Mutating a minibinder against GTA protein ORFG06

The site on GTA protein ORFG06, from Rhodobacterales, poses a problem of mixed chemistry. Its helices present leucine, isoleucine, alanine and phenylalanine, while arginines, a histidine and a proline-rich tail lie alongside. A binder has to cover the nonpolar surface without leaving nearby polar groups buried and unpaired. All structures and outcomes here are model predictions, and none has been tested experimentally.

Target sequence, possibly one domain of the protein: MNLVELTEVPDAALPVARLREHLRLGTGFPDDSLQDALLAGFLRAALAAIEGRTGKALLSRSFLLTLSAWRSPERQPLPAAPVSAVLSVTLTDATGTATDLLPAVRLEDDATRPCLLPLGACLPAIPQNGTARVTFTAGYGPAWEDLPPPTSRRP

Starting binder, 85 residues: GKKFSKKNIIIFLAYLMEILIDFAVLYLDGDDSFKKVYRKYKKLLKKKRDKTTDPVEKELFDKLLKELEEFFKFFEEAHKKVESN

Folding the sequences together gives this model.
């Protein structure tokens, strides 16, 4: 199982200007763009630390999950939360022939433990020596203002 | 007036980051132990402020204590809104 981020959180999604105004860091630095770069670096480090400790993607971005076998025939957990959309599900056989499985699956609506579920009885089998590739979006939204209130149940 | 040096701003942001991370993790996990985090950092920052003889550093820690109070109020209020819903 291999999970890769396909997109990065852009600097524009970080609330650098809001942080600067809140802290009232003056314009006494020789280069205001250097101060913004420092604040952006600070916000990225904080984001990464929070994500690492909670297991959640705070700001929305795309991921690619590559599998050689489903976790079980009835469900495949997605390893980032919350998931807002499944963008594609592709089976590729050993010869490189691709099959679109998106019409045959659905996303289980669970903000903390999202799963890919079959519409039928089982997830279509991954061909021998083939792969399944799932692309999906995870995160609370494109901007920090989209971060939700905490859940009513603790993880 | 003289502004904070780059070194002082880096120190300020490092402490602010740690405070924010601890509160944000509790908030996202639905843990309401905000007062415990508040007391931890209040004690730490007051100790640092009292030990330094540099008036710029004393001001830096006073600003951090102010930010700590604002974070505590913010996260407690945000948590109450979730519980009342």
């Amino acid at each position: 199982m291999n999970l890769v981020e396909l997109t990065e959180v852009p600097d524009a999604a970080l609330p650098v200007a809001r942080l600067r105004e809140h802290l009232r860091l003056g314009t006494g630095f020789p280069d205001d763009s250097l101060q913004d770069a420092l604040l952006a670096g600070f916000l990225r480090a904080a984001l990464a630390a929070i994500e690492g400790r909670t297991g959640k993607a705070l700001l929305s971005r795309s991921f690619l999950l590559t599998l050689s076998a489903w976790r079980s025939p009835e469900r495949q957990p997605l390893p980032a939360a919350p998931v807002s959309a499944v963008l594609s599900v592709t089976l590729t056989d050993a010869t490189g022939t691709a099959t679109d499985l998106l019409p045959a699956v659905r996303l289980e609506d669970d903000a903390t433990r999202p799963c890919l579920l079959p519409l039928g009885a089982c997830l279509p089998a991954i061909p021998q020596n083939g792969t399944a590739r799932v692309t999906f979006t995870a995160g609370y939204g494109p901007a920090w203002e989209d971060l939700p209130p905490p859940t009513s149940r603790r993880p | 007036g003289k502004k904070f040096s780059k070194k002082n701003i880096i120190i300020f942001l490092a402490y602010l980051m740690e405070i924010l991370i601890d509160f944000a993790v509790l908030y996202l996990d639905g843990d309401d132990s905000f007062k415990k985090v508040y007391r931890k950092y209040k004690k730490l920052l007051k100790k640092k402020r009292d030990k330094t003889t540099d008036p710029v550093e004393k001001e830096l820690f006073d600003k951090l204590l102010k930010e700590l109070e604002e974070f505590f109020k913010f996260f407690e209020e945000a948590h109450k809104k979730v519980e009342s819903n």

The binder initially lays helix 1 across the target's Leu23, Leu38, Phe42, Ala46 and Ile50. Its Asp22 forms a salt bridge with target Arg53, and Glu67, on helix 3, hydrogen-bonds to target His22. Each candidate mutates the best binder so far, the incumbent, and is compared with it.

Candidate 1. The binder is altered by Ser5→Ala/Glu67→Pro, and its predicted grip loosens. Loop residue Ser5 only grazes target Phe29, so alanine gives up little. Pro67 loses the hydrogen bond to target His22, although binder Glu70 takes it over. Proline lacks a backbone NH and may disturb helix 3, but the mutations are not tested separately.

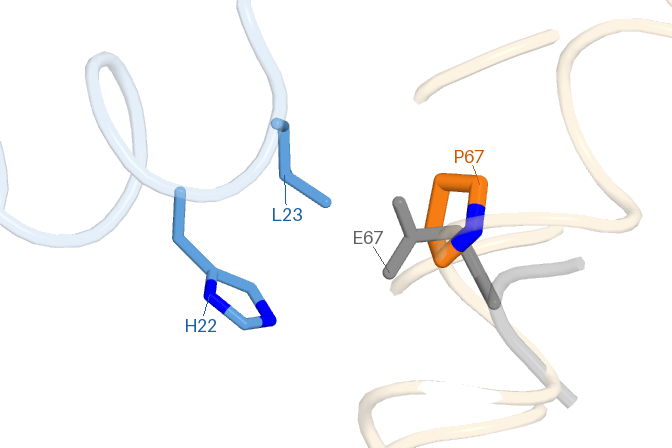
Glu67→Pro beside target His22 and Leu23, with the old side chain gray, the new one orange and target residues blue. Each close-up shows one of several predicted models, with close polar atoms joined by dashes; the text counts only contacts that most of the models share.

Candidate 2. Introducing Leu16→Arg/Val25→Ile severely impairs predicted binding. In the incumbent, Leu16 rests on target Phe42, and Val25 on target Ile50, Arg53 and Thr54. Both helix 1 side chains grow, and one gains a charge. The model finds no reliable bound arrangement, so contacts cannot identify the cause.

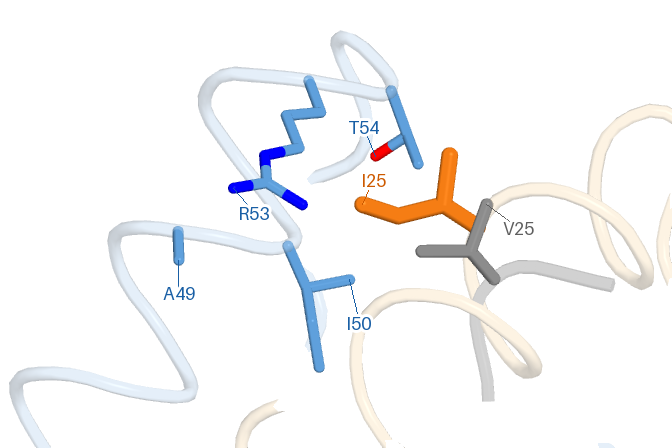
Val25→Ile with target Ala49, Ile50, Arg53 and Thr54.

Candidate 3. For Gly30→Gln/Val82→Ile, predicted affinity is essentially unaltered. Glutamine loses the loop glycine's faint contact with target Arg154, and position 82, on helix 3, stays clear of the target with either side chain. The starting binder remains the incumbent.

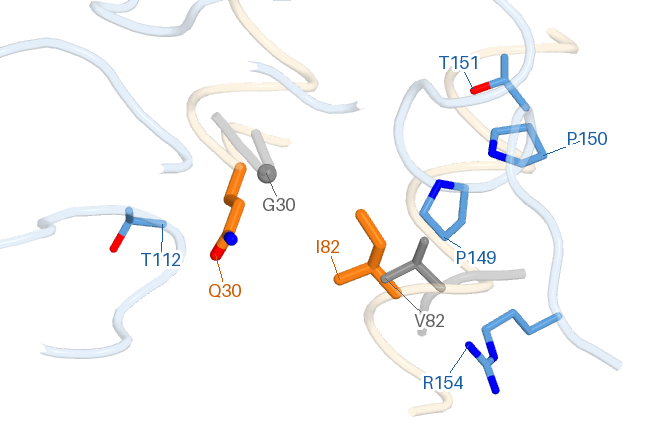
Gly30→Gln/Val82→Ile with target Pro149, Pro150, Thr151 and Arg154.

Candidate 4. Compared with the incumbent, Ile9→Phe/Asp22→Glu/Val25→Ile shows little change in computed affinity, although the pose shifts. Phe9 keeps target Phe29 and also reaches Leu38. Glu22 preserves the salt bridge to target Arg53, and Ile25 keeps the valine's partners. That isoleucine is tolerated here suggests Arg16 is the greater difficulty in candidate 2.

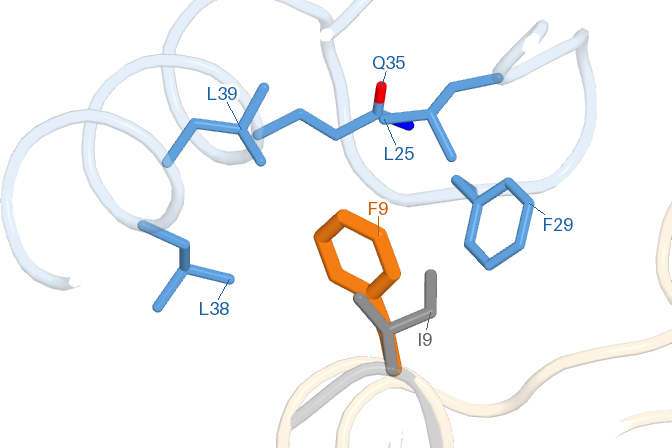
Ile9→Phe with target Phe29, Leu38 and Leu39.

Candidate 5. The effect of Lys3→Gln/Met17→Leu on modelled engagement is negligible. Loop position 3 has no lasting contact before or after. On helix 1, Leu17 retains target Phe42 and Ala46 while losing Ala45, so another nonpolar side chain apparently serves about as well as methionine.

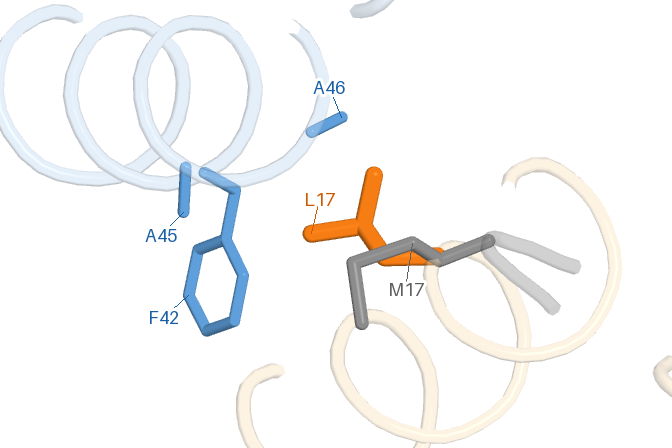
Met17→Leu with target Phe42, Ala45 and Ala46.

Candidate 6. With Lys6→Tyr/Lys63→Glu, the predicted grip stays much as it is. Position 6, early in helix 1, exchanges glancing contacts with target Phe29 and Leu34 for one with Leu38. Glu63, on helix 3, newly meets target Thr27, while binder Met17 leaves target Ala45. These exchanges seem too peripheral to matter.

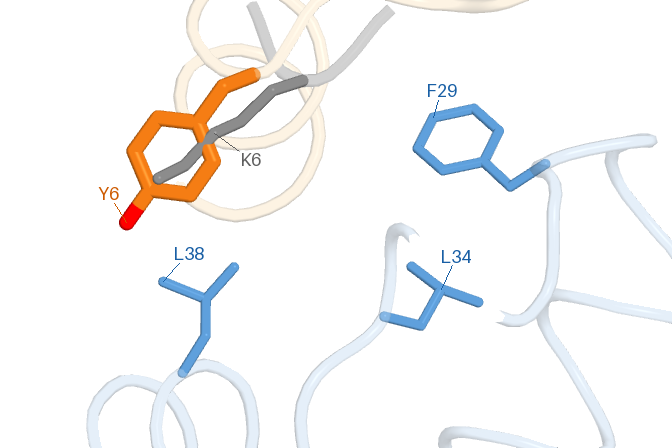
Lys6→Tyr with target Phe29, Leu34 and Leu38.

Candidate 7. Introducing Val82→Lys has no appreciable effect on predicted binding. Neither side chain settles against the target, which probably explains why a charge is accepted here. Binder Met17 again loses target Ala45 without evident cost.

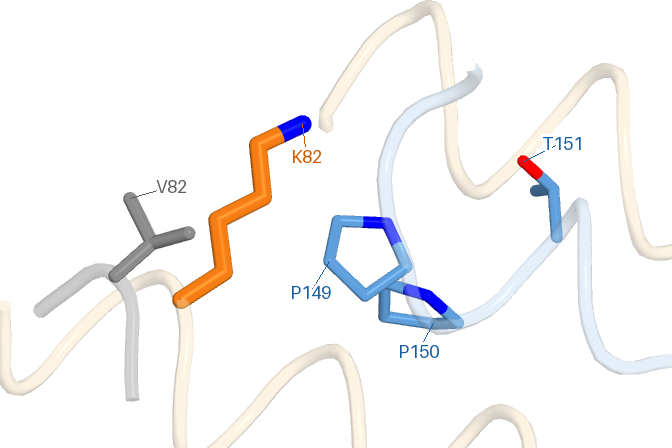
Val82→Lys with target Pro149, Pro150 and Thr151.

Candidate 8. For Leu13→Asn/Asp31→Glu, predicted affinity is badly compromised, and no dependable pose emerges. The incumbent's Leu13 sits against target Leu38, Leu39 and Phe42, whereas loop residue Asp31 has no stable partner. The likelier cause is asparagine, whose amide would give up water for a surface that offers little hydrogen bonding.

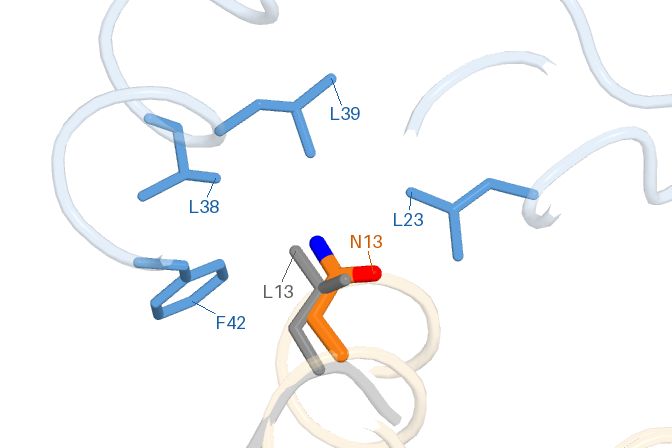
Leu13→Asn with target Leu23, Leu38, Leu39 and Phe42.

Candidate 9. Relative to the incumbent, Leu28→Tyr/Asp29→Asn shows a gain in predicted affinity. At the end of helix 1, Leu28 contacts target Thr54 and makes a backbone hydrogen bond to Lys56. Tyr28 instead fits among target Ile50, Thr54, Leu58, Tyr140 and Pro148, and hydrogen-bonds to the Pro148 backbone. Asn29 sits more firmly on target Thr54 than the aspartate does, and binder Phe74 and Ala78 reach target Pro149. A better-filled pocket is a plausible explanation, though neither mutation is isolated. Both carry forward in the new incumbent.

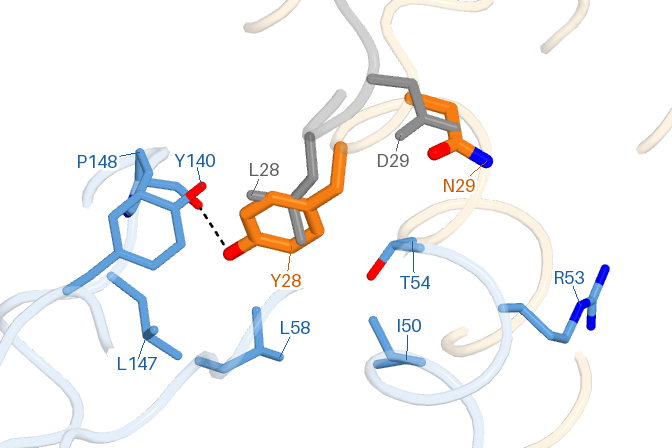
Leu28→Tyr/Asp29→Asn with target Ile50, Thr54, Leu58, Tyr140 and Pro148.

Candidate 10. Under Lys3→His/Phe71→Met, modelled engagement is comparable to the incumbent's. His3 merely brushes target Pro30, and position 71, on helix 3, makes no sustained contact in either form. Neither mutation is kept.

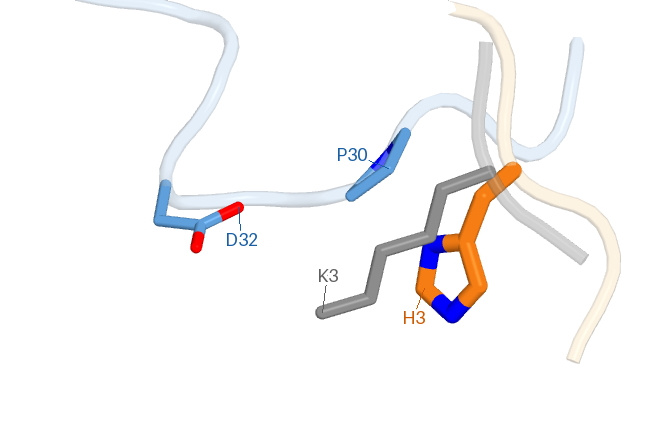
Lys3→His with target Pro30 and Asp32.

Candidate 11. The binder receives Phe12→Leu/Asn29→His, and its predicted hold weakens. Phe12, on helix 1, now spans target Leu23, Thr27 and Phe29, whereas leucine scarcely reaches Leu23. His29 trades packing on target Thr54 for a hydrogen bond to the Arg53 backbone. Lost aromatic coverage may account for the decline, but both positions could contribute.

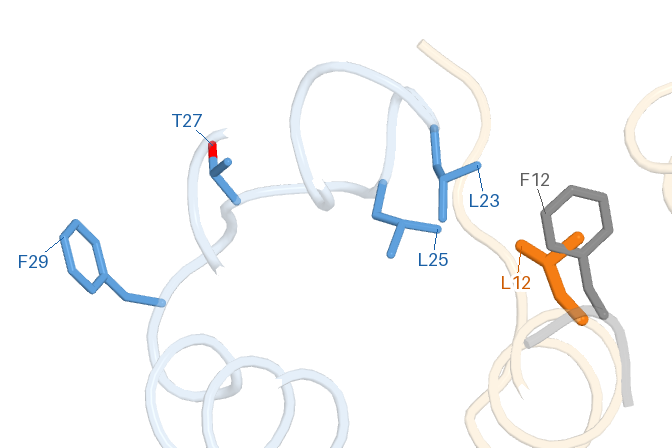
Phe12→Leu with target Leu23, Thr27 and Phe29.

Candidate 12. Introducing Leu16→Lys/Ile21→Val/Phe74→Tyr improves predicted binding. Leu16 by now only skims target Leu19 and Leu23; lysine lies against target His22 and hydrogen-bonds to it, despite the nearby positive charge of Arg154. Val21 keeps target Ala46, Ala49 and Ile50. On helix 3, Phe74 touches target Pro149 and Thr151, while Tyr74 packs against Pro149 and Arg153 and hydrogen-bonds to the backbone of Pro149 and Pro150. Binder Leu13 also moves from target Leu38 and Leu39 toward Leu19. The new polar contacts may help, and position 16 evidently can hold a charge in this setting. All three mutations enter the incumbent, with no single one credited.

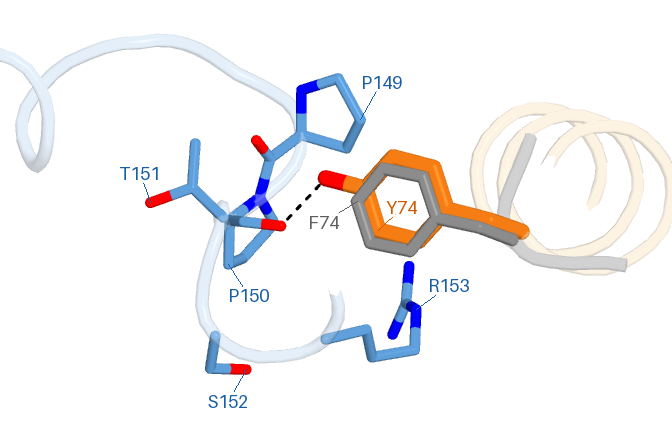
Phe74→Tyr with target Pro149, Pro150, Thr151 and Arg153.

Candidate 13. For Phe12→Trp/Ala14→Leu/Lys16→Arg, predicted affinity is reduced. Trp12 gains target His22 but loses Phe29. Leu14 presses on target Phe42, which alanine hardly reaches, and Arg16 keeps the His22 hydrogen bond while adding target Pro155. Binder Phe4, Ile10 and Met17 lose their contacts with target Phe29, Leu38 and Leu19, respectively. The combined bulk may be unseating helix 1.

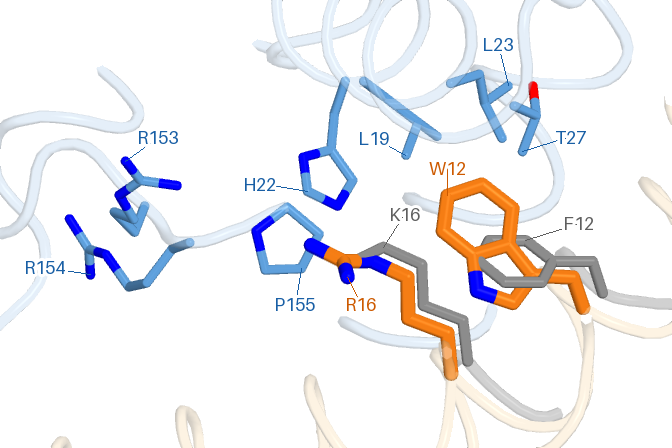
Phe12→Trp/Lys16→Arg with target His22, Leu23, Thr27 and Pro155.

Candidate 14. Against the incumbent, Tyr28→Arg shows a large loss of predicted affinity, with no credible pose. This lone mutation removes the ring held among target Ile50, Leu58, Tyr140 and Pro148. A flexible cation is presumably a poor occupant of a largely nonpolar pocket flanked by target Lys56.

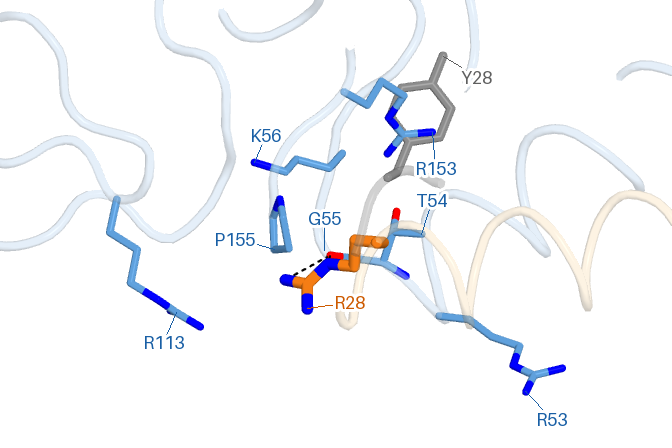
Tyr28→Arg with target Arg53, Thr54 and Lys56.

Candidate 15. Phe4→Ile/Lys6→Arg leaves modelled engagement about level. Loop residue 4 gives up target Phe29 for light contact with Thr27 and Gly28, and Arg6 sits more loosely by target Leu34 than lysine does. Binder Glu67 loses a salt bridge to target Arg154, but Leu13 and Met17 gain target Leu39 and Leu43, perhaps compensating. The incumbent stays.

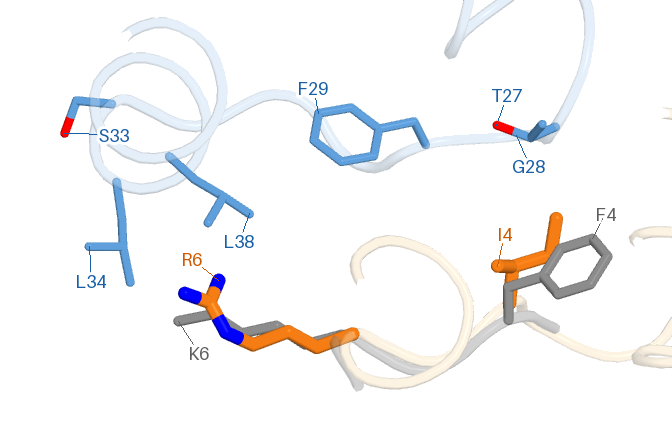
Phe4→Ile/Lys6→Arg with target Thr27, Gly28, Phe29 and Leu34.

Candidate 16. The binder is altered by Asp22→Gln/Asn29→Ser/Tyr74→Trp, and its predicted grip loosens sharply. Gln22 reduces the salt bridge with target Arg53 to a hydrogen bond, and Ser29 only just reaches target Arg53 and Thr54. Trp74 packs against target Pro150 and Arg153 but lacks the tyrosine's backbone hydrogen bonds. Binder Met17 and Tyr28 also shed contacts. Several anchors weaken together, so their shares cannot be separated.

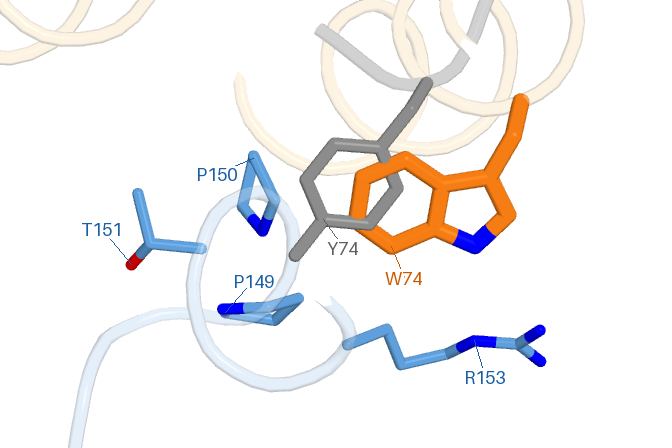
Tyr74→Trp with target Pro149, Pro150, Thr151 and Arg153.

Candidate 17. Introducing Leu13→Gly greatly impairs predicted binding. Leucine covers target Leu19, Leu23 and Phe42, while glycine retains only a trace of contact with Leu23. Binder Phe4, Ile10 and Met17 lose partners too. Glycine probably leaves a cavity and destabilizes the helix. Together with candidate 8, this argues for a substantial nonpolar side chain here.

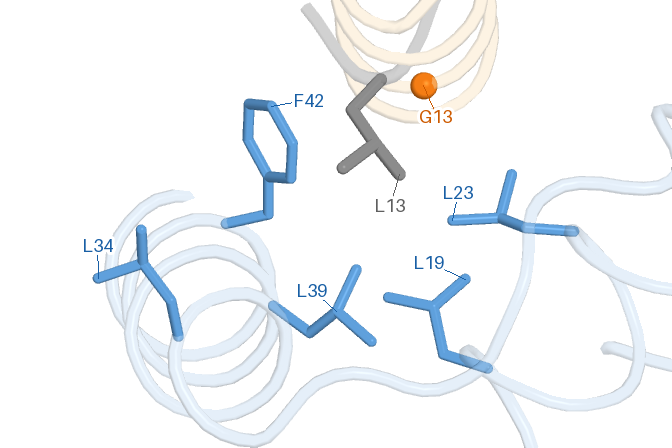
Leu13→Gly with target Leu19, Leu23 and Phe42.

Candidate 18. For Ala14→Trp/Tyr28→Trp/Tyr74→Arg, predicted affinity drops steeply, and the model cannot place the binder with confidence. Trp14 could crowd target Phe42, Trp28 could overfill the tyrosine's pocket, and Arg74 would bring positive charge toward target Arg153. Without a pose, these remain conjectures.

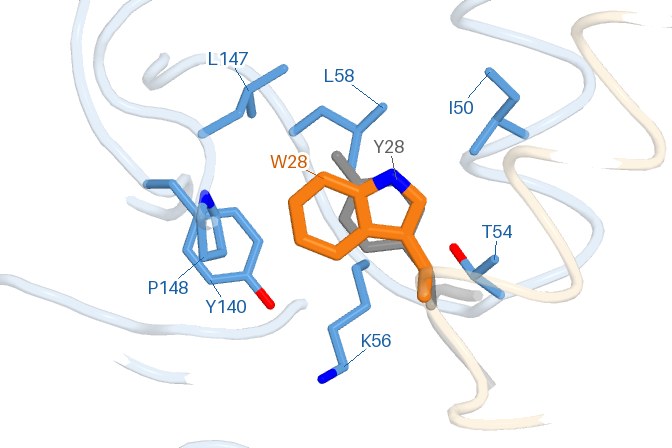
Tyr28→Trp with target Ile50, Thr54, Leu58, Tyr140 and Pro148.

Candidate 19. Compared with the incumbent, Phe75→Tyr shows a gain in predicted affinity. On helix 3, Phe75 lies against target Pro149; tyrosine moves onto Pro150 and hydrogen-bonds to Thr151. Binder Tyr28 also bonds to target Thr151, Tyr27 shifts onto target Pro150, and Lys16 exchanges its bond to target His22 for one to the Pro155 backbone. The added hydroxyl is the only chemical change, and it appears to secure the target's tail. The mutation is kept.

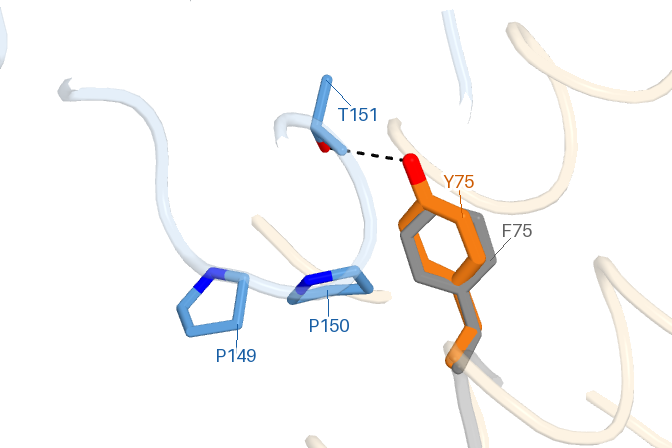
Phe75→Tyr with target Pro149, Pro150 and Thr151.

The best design overall is candidate 19, which carries Leu16→Lys/Ile21→Val/Leu28→Tyr/Asp29→Asn/Phe74→Tyr/Phe75→Tyr. It is predicted to bind far better than the starting binder, and its interface is modelled with confidence.

Final binder: GKKFSKKNIIIFLAYKMEILVDFAVLYYNGDDSFKKVYRKYKKLLKKKRDKTTDPVEKELFDKLLKELEEFFKYYEEAHKKVESN

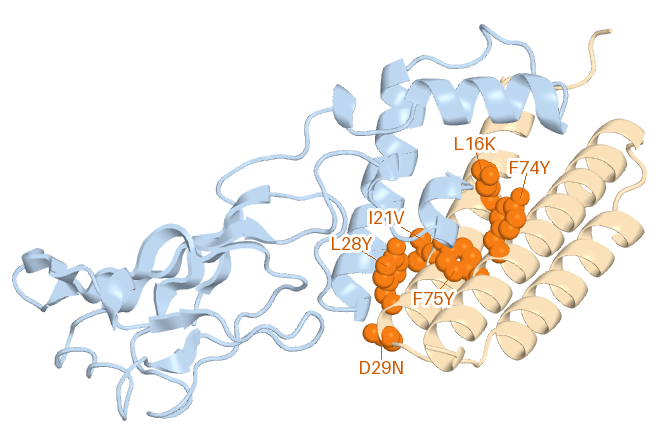
The whole final complex, with the target pale blue, the binder pale orange and side chains that differ from the start as orange spheres.

The predictions favor a nonpolar face on helix 1, with leucine at binder position 13 against target Leu19, Leu23 and Phe42, and phenylalanine at 12 reaching target Phe29. Methionine or leucine suits 17, and valine or isoleucine suits 21 and 25. Tyrosine at 28 fills the pocket by target Ile50, Leu58 and Tyr140. Around this core, the favored designs keep an acid at 22 for target Arg53 and Glu67 for target His22, with Lys16 and Asn29 accepted in combination with other mutations. Tyrosines at 74 and 75 lay rings against the proline-rich tail, with the clearest evidence for the hydroxyl at 75. Positions 3 and 82 tolerate change.

The predictions most clearly disfavor glycine at 13 and arginine at 28. On the weaker evidence of combined mutations, they also argue against a polar residue at 13, proline at 67, arginine at 16 or 74, leucine at 12, loss of the charge at 22, and extra bulk at 12, 14, 28 or 74.